# Editing a nanobody against a DUF2218 domain-containing protein

The target is a DUF2218 domain-containing protein from Actinomycetes: MLTAETQIPTDLASRYLTQLCRHATAVATAGHRFRPHAGGDTPIRDVHPSAEASDTSGVIRFGPWGRCTLEAAATTLTVRVEAVDQEKLSRIQDIITHDLHRFGGREHPTVTWPEPAAPGTGATT

The starting nanobody, numbered sequentially along its chain: QLQLVESGGGLVQAGGSMRLSCAASRNEVFISMGWHRQAPGKQRELVAKIFDDITKYADSVKGRFTISRDNTKNTVYLQMNSLKVEDTAVYYCAALSEFNYHTYWGQGTQVTVSS

Computed backbone of the complex, before any changes:
């Protein structure tokens, strides 16, 4: 598993956490089954996001891709992503960043992901 | 139903230039769009990606390739300059939908760089 983490300075951390989790649920339940008509689309069933959240913590699961863990503190939203490979890691990061830009309103939260470190070097696990 | 249609591939001499285009068959909100390539005997690799105003490039193409999008964000371009034989590959357009988090792929367009 590859991981990435960002800490977003904001007084609205719990609101963003809730909005991210609700949107992930909406994606999963939007009725956008790729077969509403007898189309030849490949089903997207391998990626049905799910979310569990409280005011201060949340998890968004992206099925076989990985997951996103959220922690809301008074002045910081911490977002951690775990994914099976680099392509899935980037995809989840892009989703989260895009959604936060949509939800940011007047605050315009800045999301910066650090460069991935070399895998396995110095790791304790 | 949504399809990504690539165009612009073909044969070019080393040192030459080529521009690829990829258009979505209907309007959709894409989180990101980009280009991947697969050379014979190799795994598919990211070439370039555009997300909002941020671009990312593979190290092997930095300074030679430029990705851009049109104003509708439903067409993505790849300008390839100073082409090398090593750039020979099938180039695939990819786009990540905001609506369903699905990545759509084009059918691919062959780029062949001759020495």
């Amino acid at each position: 598993m590859l991981t990435a983490e960002t800490q977003i300075p904001t007084d609205l951390a719990s609101r963003y956490l809730t909005q991210l989790c609700r949107h992930a649920t909406a994606v999963a339940t939007a009725g956008h089954r790729f077969r509403p008509h007898a189309g030849g689309d490949t089903p997207i069933r391998d990626v049905h996001p799910s979310a569990e959240a409280s005011d201060t913590s949340g998890v968004i699961r992206f099925g076989p891709w990985g997951r996103c863990t959220l922690e809301a503190a008074a002045t910081t939203l911490t977002v951690r992503v775990e994914a099976v490979d680099q392509e899935k890691l980037s995809r989840i990061q892009d989703i989260i960043t895009h959604d936060l830009h949509r939800f940011g309103g007047r605050e315009h939260p800045t999301v910066t992901w650090p460069e991935p470190a070399a895998p396995g070097t110095g790791a304790t696990t | 139903q949504l399809q990504l249609v690539e165009s612009g591939g073909g044969l070019v001499q080393a040192g030459g230039s080529m521009r690829l285009s990829c258009a979505a068959s209907r309007n959709e909100v894409f989180i990101s769009m980009g280009w991947h390539r697969q050379a014979p005997g190799k795994q598919r690799e990211l070439v370039a990606k555009i997300f909002d105003d941020i671009t990312k490039y593979a190290d092997s193409v930095k300074g030679r390739f430029t990705i851009s999008r049109d104003n509708t964000k439903n067409t993505v371009y790849l300008q390839m300059n100073s082409l090398k034989v090593e750039d020979t590959a099938v180039y695939y357009c990819a786009a990540l939908s905001e609506f369903n988090y699905h990545t759509y792929w084009g059918q691919g367009t062959q780029v062949t760089v001759s020495s």

Nothing here is measured: every structure and every effect on binding is a prediction.

## Ile31Ala

In the starting design, our first incumbent, Ile31 of the binder's CDR1 loop rests against the target's Asp94, Ile95 and His98. Trimming it to alanine leaves the nanobody a far weaker binder in the prediction.

The variant has no reliable bound position. A lone methyl group probably cannot cover the stretch of target helix that isoleucine reaches.

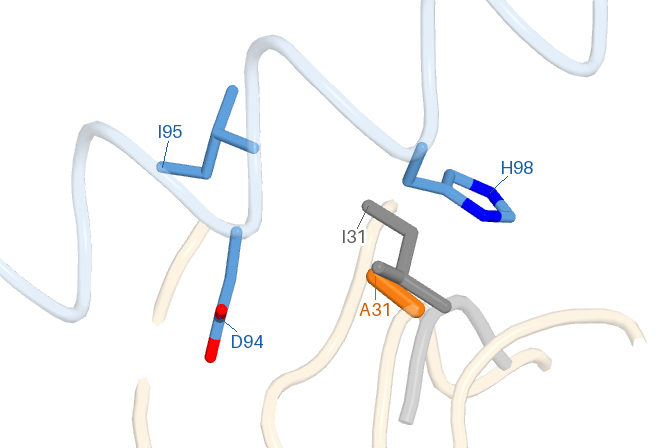
Ile31Ala, with the old side chain in gray, the new one in orange, and target residues Asp94, Ile95 and His98 in blue. Only one of the repeated predictions is pictured each time, with dashes for its possible hydrogen bonds; the description keeps to bonds found in a majority of the models.

## Tyr101Ile

The binder's Tyr101, in CDR3, sits among the target's Val27, Pro49, Phe62, Trp65 and Ile95 and hydrogen-bonds to its Asp99. According to the structural model, swapping it for isoleucine sharply decreases binding.

No convincing complex emerges. Isoleucine is hydrophobic, like this pocket, but it seems a poor substitute for a long, flat ring.

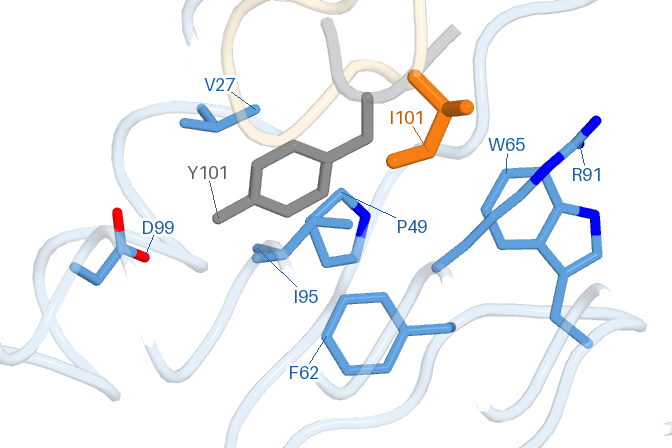
Tyr101Ile among target residues including Val27, Phe62, Trp65 and Asp99.

## His102Val

Next door in CDR3, His102 leans on Ile44 in a target loop. Replacing it with valine is likely a setback.

Valine only grazes the target's Asp46. A short, nonpolar side chain may lack both the reach and the hydrogen-bonding groups to engage this loop.

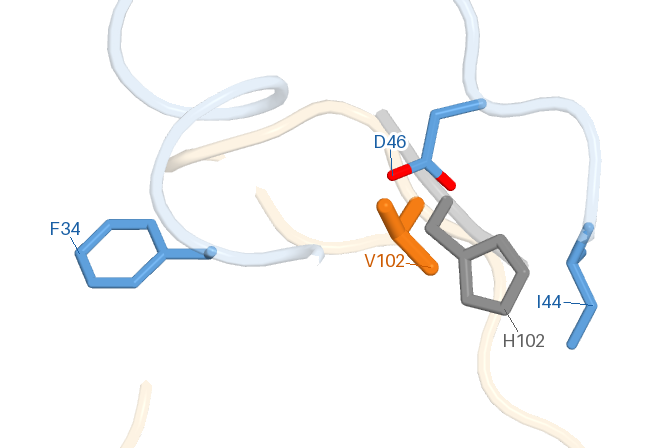
His102Val with the target's Phe34, Ile44 and Asp46.

## Tyr104Met

Tyr104 of CDR3 just brushes the target's Phe34. Changing it to methionine leaves the nanobody about as good a binder in the model, and the incumbent stays.

The binder shifts on the target, and methionine finds no lasting partner. The tyrosine's glancing contact apparently counts for little.

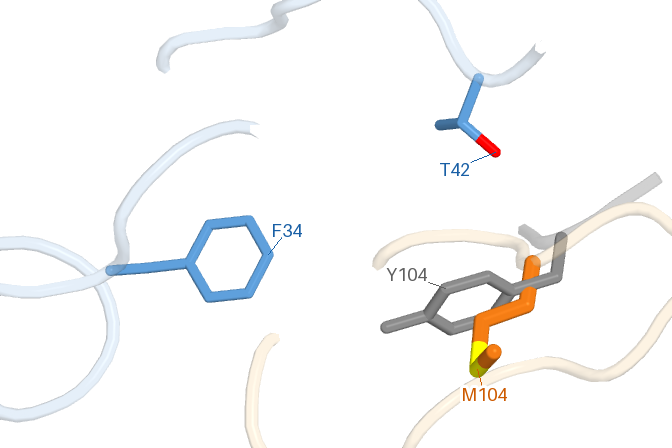
Tyr104Met with the target's Phe34 and Thr42.

## Phe99Met

Phe99, also in CDR3, lies against Ala30 on a target helix. According to the structural model, methionine here leaves binding essentially unaffected, so the edit is not kept.

The binder repositions, with methionine lightly touching the target's Val27. Another sizeable hydrophobic side chain seems able to stand in for this ring.

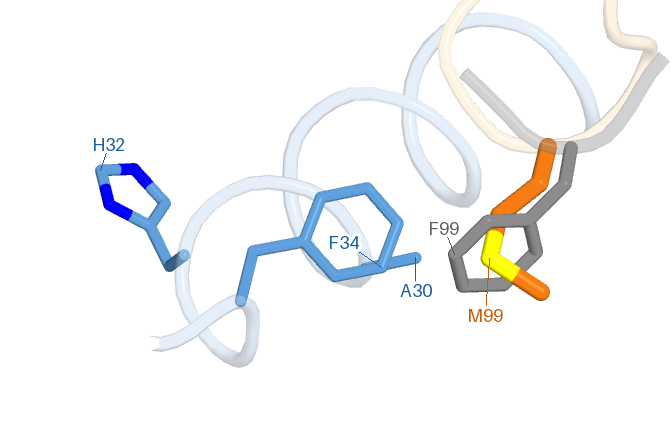
Phe99Met with the target's Ala30, His32 and Phe34.

## Tyr104Arg

This variant puts a positive charge in place of the binder's Tyr104, which skims the target's Phe34. Tyr104Arg is likely a wash, and tyrosine remains.

The binder moves, and arginine makes no consistent target contact. With such different side chains faring alike, the position probably lies at the fringe of the interface.

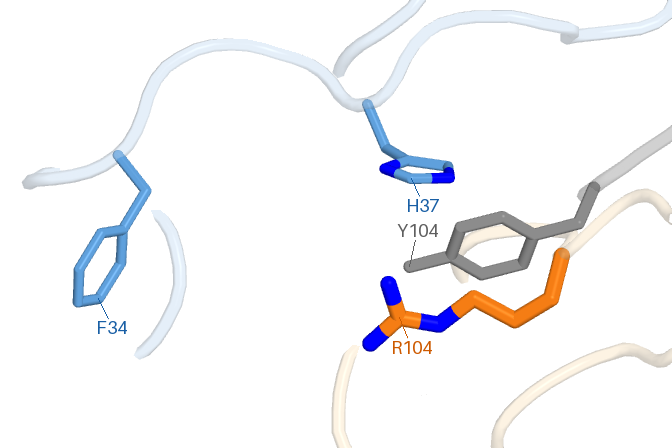
Tyr104Arg with the target's Phe34 and His37.

## Leu96Asn

Leu96 of CDR3 nestles against Arg91 and Ile95, one turn apart on a target helix. Asparagine in its place makes for a weaker predicted binder.

The model cannot place this variant with any certainty. Asparagine is similar in size but polar, so the likely cost is lost hydrophobic contact with Ile95 and the carbon chain of Arg91.

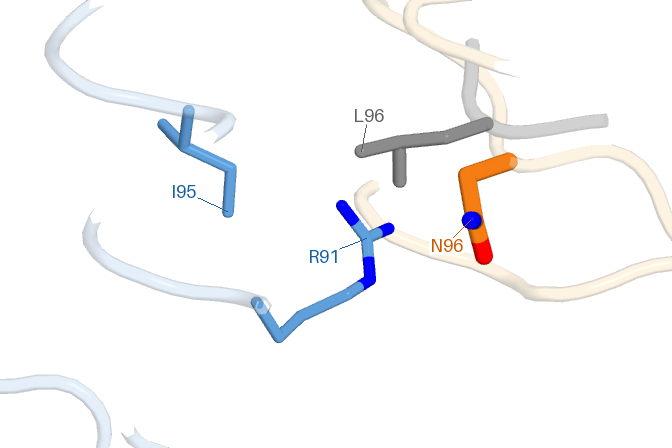
Leu96Asn with the target's Arg91 and Ile95.

## Glu98Leu

The binder's Glu98, in CDR3, lies against the target's His98 and Arg102, forming a hydrogen bond with the first and a salt bridge with the second. In the structural model, changing it to leucine greatly decreases binding.

There is no dependable bound structure to inspect. Leucine can make neither polar interaction, which plausibly explains the loss.

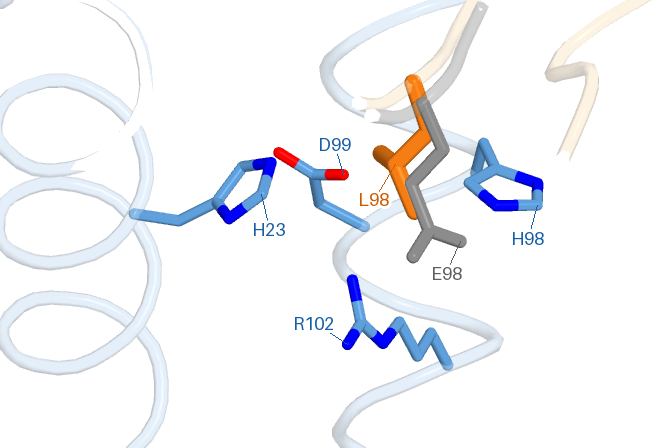
Glu98Leu with the target's His23, His98, Asp99 and Arg102.

## Glu98Gln

Glutamine keeps the shape of the binder's Glu98 but removes its charge beside the target's His98 and Arg102. The edit likely makes little difference, and the incumbent keeps glutamate.

Glutamine still touches both residues and hydrogen-bonds to His98, though the salt bridge is gone. Set beside the leucine result, this suggests that length and polarity matter more here than charge.

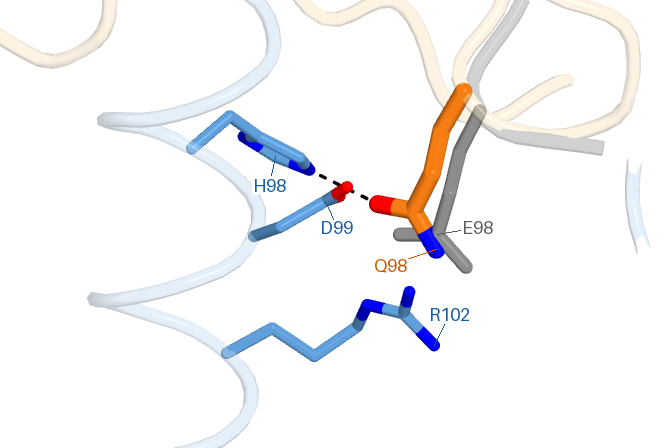
Glu98Gln with the target's His98, Asp99 and Arg102.

## Tyr101Asn

Here asparagine replaces the binder's Tyr101, which fills the target pocket around Phe62 and Trp65 and bonds to Asp99. The edit is expected to leave the nanobody a weaker binder.

No well-defined complex forms in the model, probably because a small amide cannot fill the ring's space. The contacts don't explain why the drop is smaller than with isoleucine.

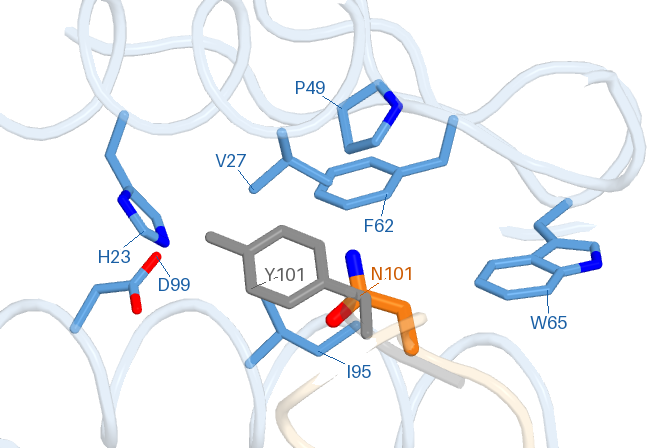
Tyr101Asn among target residues including Val27, Phe62, Trp65 and Asp99.

## Asp52Val

Over in CDR2, Asp52 hydrogen-bonds to the target's His101. According to the structural model, replacing it with valine increases binding, and this variant becomes the incumbent.

Valine presses against the target's His98 and His101, whose rings may suit a compact nonpolar neighbor. The binder also shifts. Its Tyr101 gains a backbone hydrogen bond to the target's Arg91 and loses the bond to Asp99, while its Glu98 loses the bond to His98. The benefit could come from the new seating as well as from the local packing.

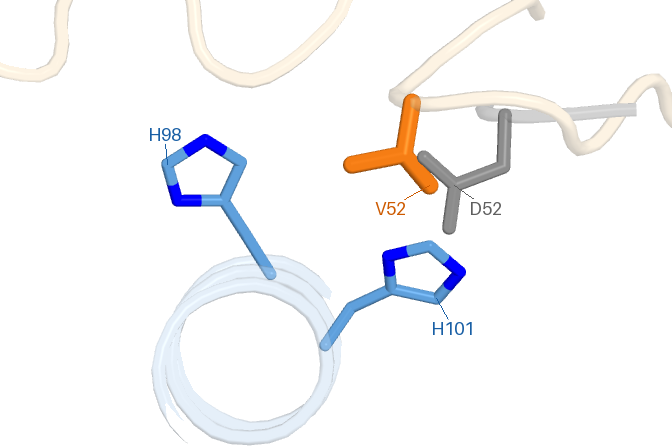
Asp52Val with the target's His98 and His101.

## Tyr101Val

In the new incumbent, Tyr101 contacts the target's Val27, Val47, Pro49, Phe62, Trp65 and Ile95, with a backbone hydrogen bond to Arg91. Valine here leaves the nanobody a much weaker binder in the prediction.

The variant finds no settled place on the target. Like isoleucine and asparagine, valine is smaller than tyrosine and has no ring, so the pocket seems to need aromatic bulk.

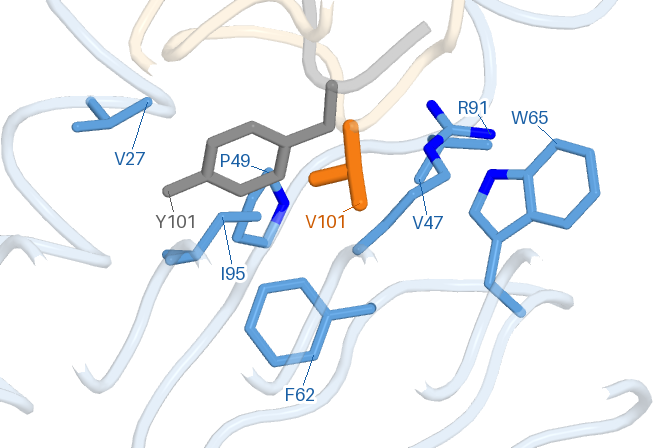
Tyr101Val among target residues including Val47, Phe62, Trp65 and Arg91.

## Phe99Ala

The binder's Phe99 now rests on the target's Ala30 and makes a backbone hydrogen bond to Arg45. The structural model indicates that cutting it back to alanine decreases binding.

Alanine scarcely reaches the target's Val27. The binder shifts, and its Tyr101 loses both the contact with Val47 and the backbone bond to Arg91. Given that methionine is tolerated in the starting design, bulk at position 99 may help hold CDR3 in place.

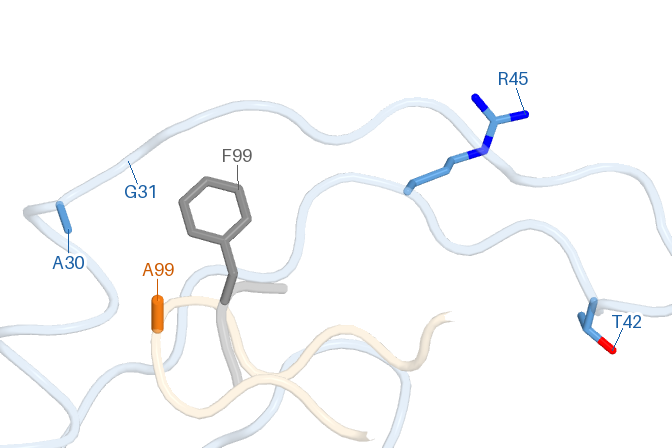
Phe99Ala with the target's Ala30, Gly31, Thr42 and Arg45.

## His102Glu

The incumbent's His102 touches and hydrogen-bonds to the target's Asp46. Switching it to glutamate is likely a wash, so histidine stays.

As the binder moves, glutamate makes faint contact with the target's Val47, Trp65 and Arg91, and the binder's Tyr101 comes away from Val47. A flexible polar side chain may adapt where valine could not, although these contacts don't show what offsets the lost bond.

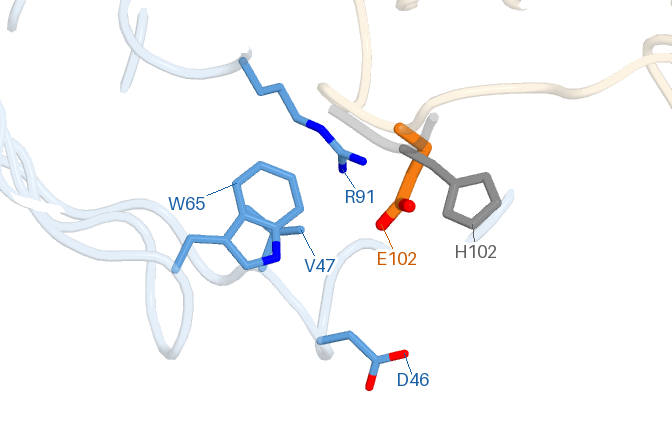
His102Glu with the target's Asp46, Val47, Trp65 and Arg91.

## Glu98Leu alongside Val52

With Val52 in place, the binder's Glu98 touches the target's His98 and forms a salt bridge with Arg102, but also sits near the negatively charged Asp99. Leucine in this setting leaves the nanobody a weaker predicted binder.

This time leucine has a defined place, against the target's His23 and His98, and the penalty is milder than before. New packing and relief from charge repulsion may partly make up for losing the polar partner of Arg102.

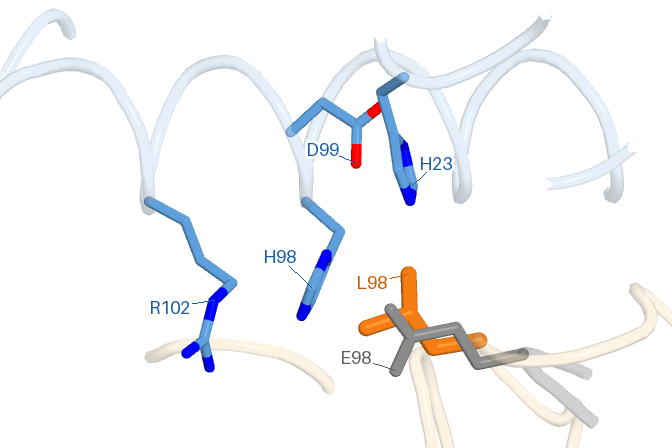
Glu98Leu shown beside the target's His23, His98, Asp99 and Arg102.

## Phe51Thr

Phe51 of CDR2 leans on the target's Thr97 in the incumbent. According to the structural model, threonine here greatly increases binding. The edit joins Asp52Val in a new incumbent.

Threonine keeps the Thr97 contact while also touching and hydrogen-bonding to the target's Asp94. A small hydroxyl-bearing residue probably matches this polar helix face better than a bulky ring does. Elsewhere, the binder's Lys49 gains a hydrogen bond to the target's Ser90 and its Glu98 meets His23, while its Tyr101 and Thr103 lose their bonds to Arg91.

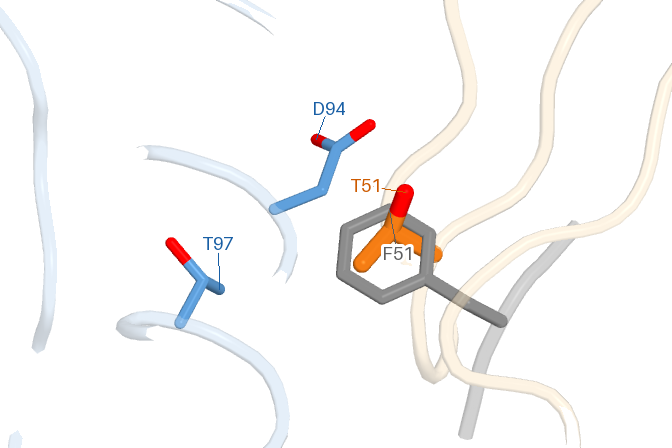
Phe51Thr with the target's Asp94 and Thr97.

## Asp53Thr

Asp53, further along CDR2, has no regular partner on the target. Changing it to threonine is likely neutral, and the edit is not carried forward.

Threonine only brushes the target's Thr97. The binder's Glu98 regains its hydrogen bond to His98, and its Tyr101 touches His23 and bonds to Asp99. Meanwhile, its Thr51 loses the bond to Asp94 and its Val52 parts from His98. These gains and losses may simply cancel.

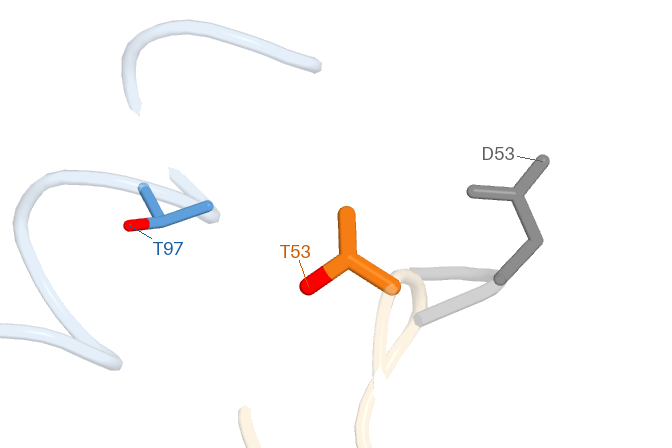
Asp53Thr with the target's Thr97.

## Tyr101Phe

The incumbent's Tyr101 is surrounded by the target's Val27, Val47, Pro49, Phe62, Trp65 and Ile95. Removing its hydroxyl to give phenylalanine leaves the nanobody a stronger binder in the prediction, and this variant takes over as incumbent.

The ring keeps all those neighbors and adds the target's His23. The hydroxyl has no hydrogen bond to the target in the preceding incumbent, so dropping it probably avoids the cost of burying an unpaired polar group. The binder's Glu98 also trades a hydrogen bond to His23 for one to His98 and settles against Arg102, while its Val52 loses contact with His98.

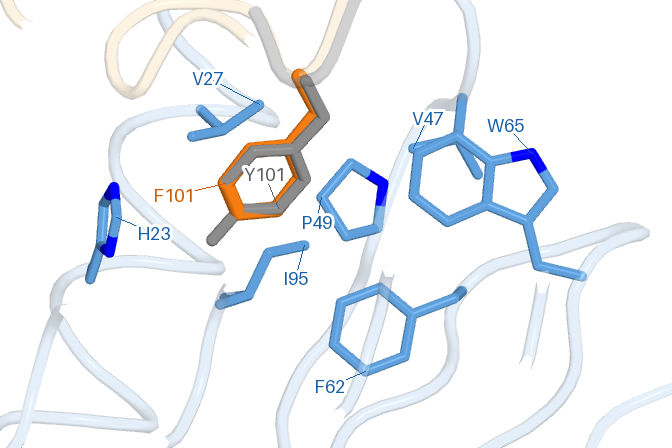
Tyr101Phe among target residues including His23, Val27, Phe62 and Trp65.

## Asp52Val, Phe51Thr and Tyr101Phe together

The best design overall carries these three edits. Its interface is well defined in the model, and it is predicted to bind far better than the starting nanobody.

Its sequence is: QLQLVESGGGLVQAGGSMRLSCAASRNEVFISMGWHRQAPGKQRELVAKITVDITKYADSVKGRFTISRDNTKNTVYLQMNSLKVEDTAVYYCAALSEFNFHTYWGQGTQVTVSS

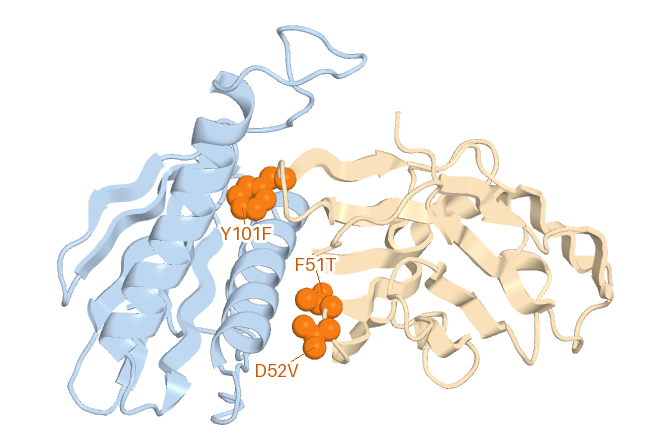
The whole complex, with the target in pale blue, the binder in pale orange, and Val52, Thr51 and Phe101 as orange spheres.

## What this target wants

The predictions favor an aromatic anchor at binder position 101, in the hydrophobic pocket formed by the target's Val27, Val47, Pro49, Phe62, Trp65 and Ile95. Phenylalanine does best, at least with Thr51 and Val52 present, while isoleucine, valine and asparagine all fall short.

Along the target helix from Ser90 to Arg102, they favor a mix of packing and polar pairing. The binder's Ile31 and Leu96 supply hydrophobic cover around the target's Ile95, while its Lys49 and a small, hydrogen-bonding Thr51 engage Asp94. At binder position 52, nonpolar valine beats aspartate beside the target's His101. Position 98 prefers a long polar side chain facing the target's His98 and Arg102, with glutamine matching glutamate in the starting design.

Around the anchor, the models prefer hydrophobic bulk at binder position 99 and a polar residue at 102, near the target's loop from Ile44 to Val47. Positions 53 and 104 appear indifferent to the edits tried. The predictions argue against shrinking the binder's side chains at 31 or 99 to alanine, giving up the ring at 101, making 96 polar, or putting aliphatic residues at 98 or 102.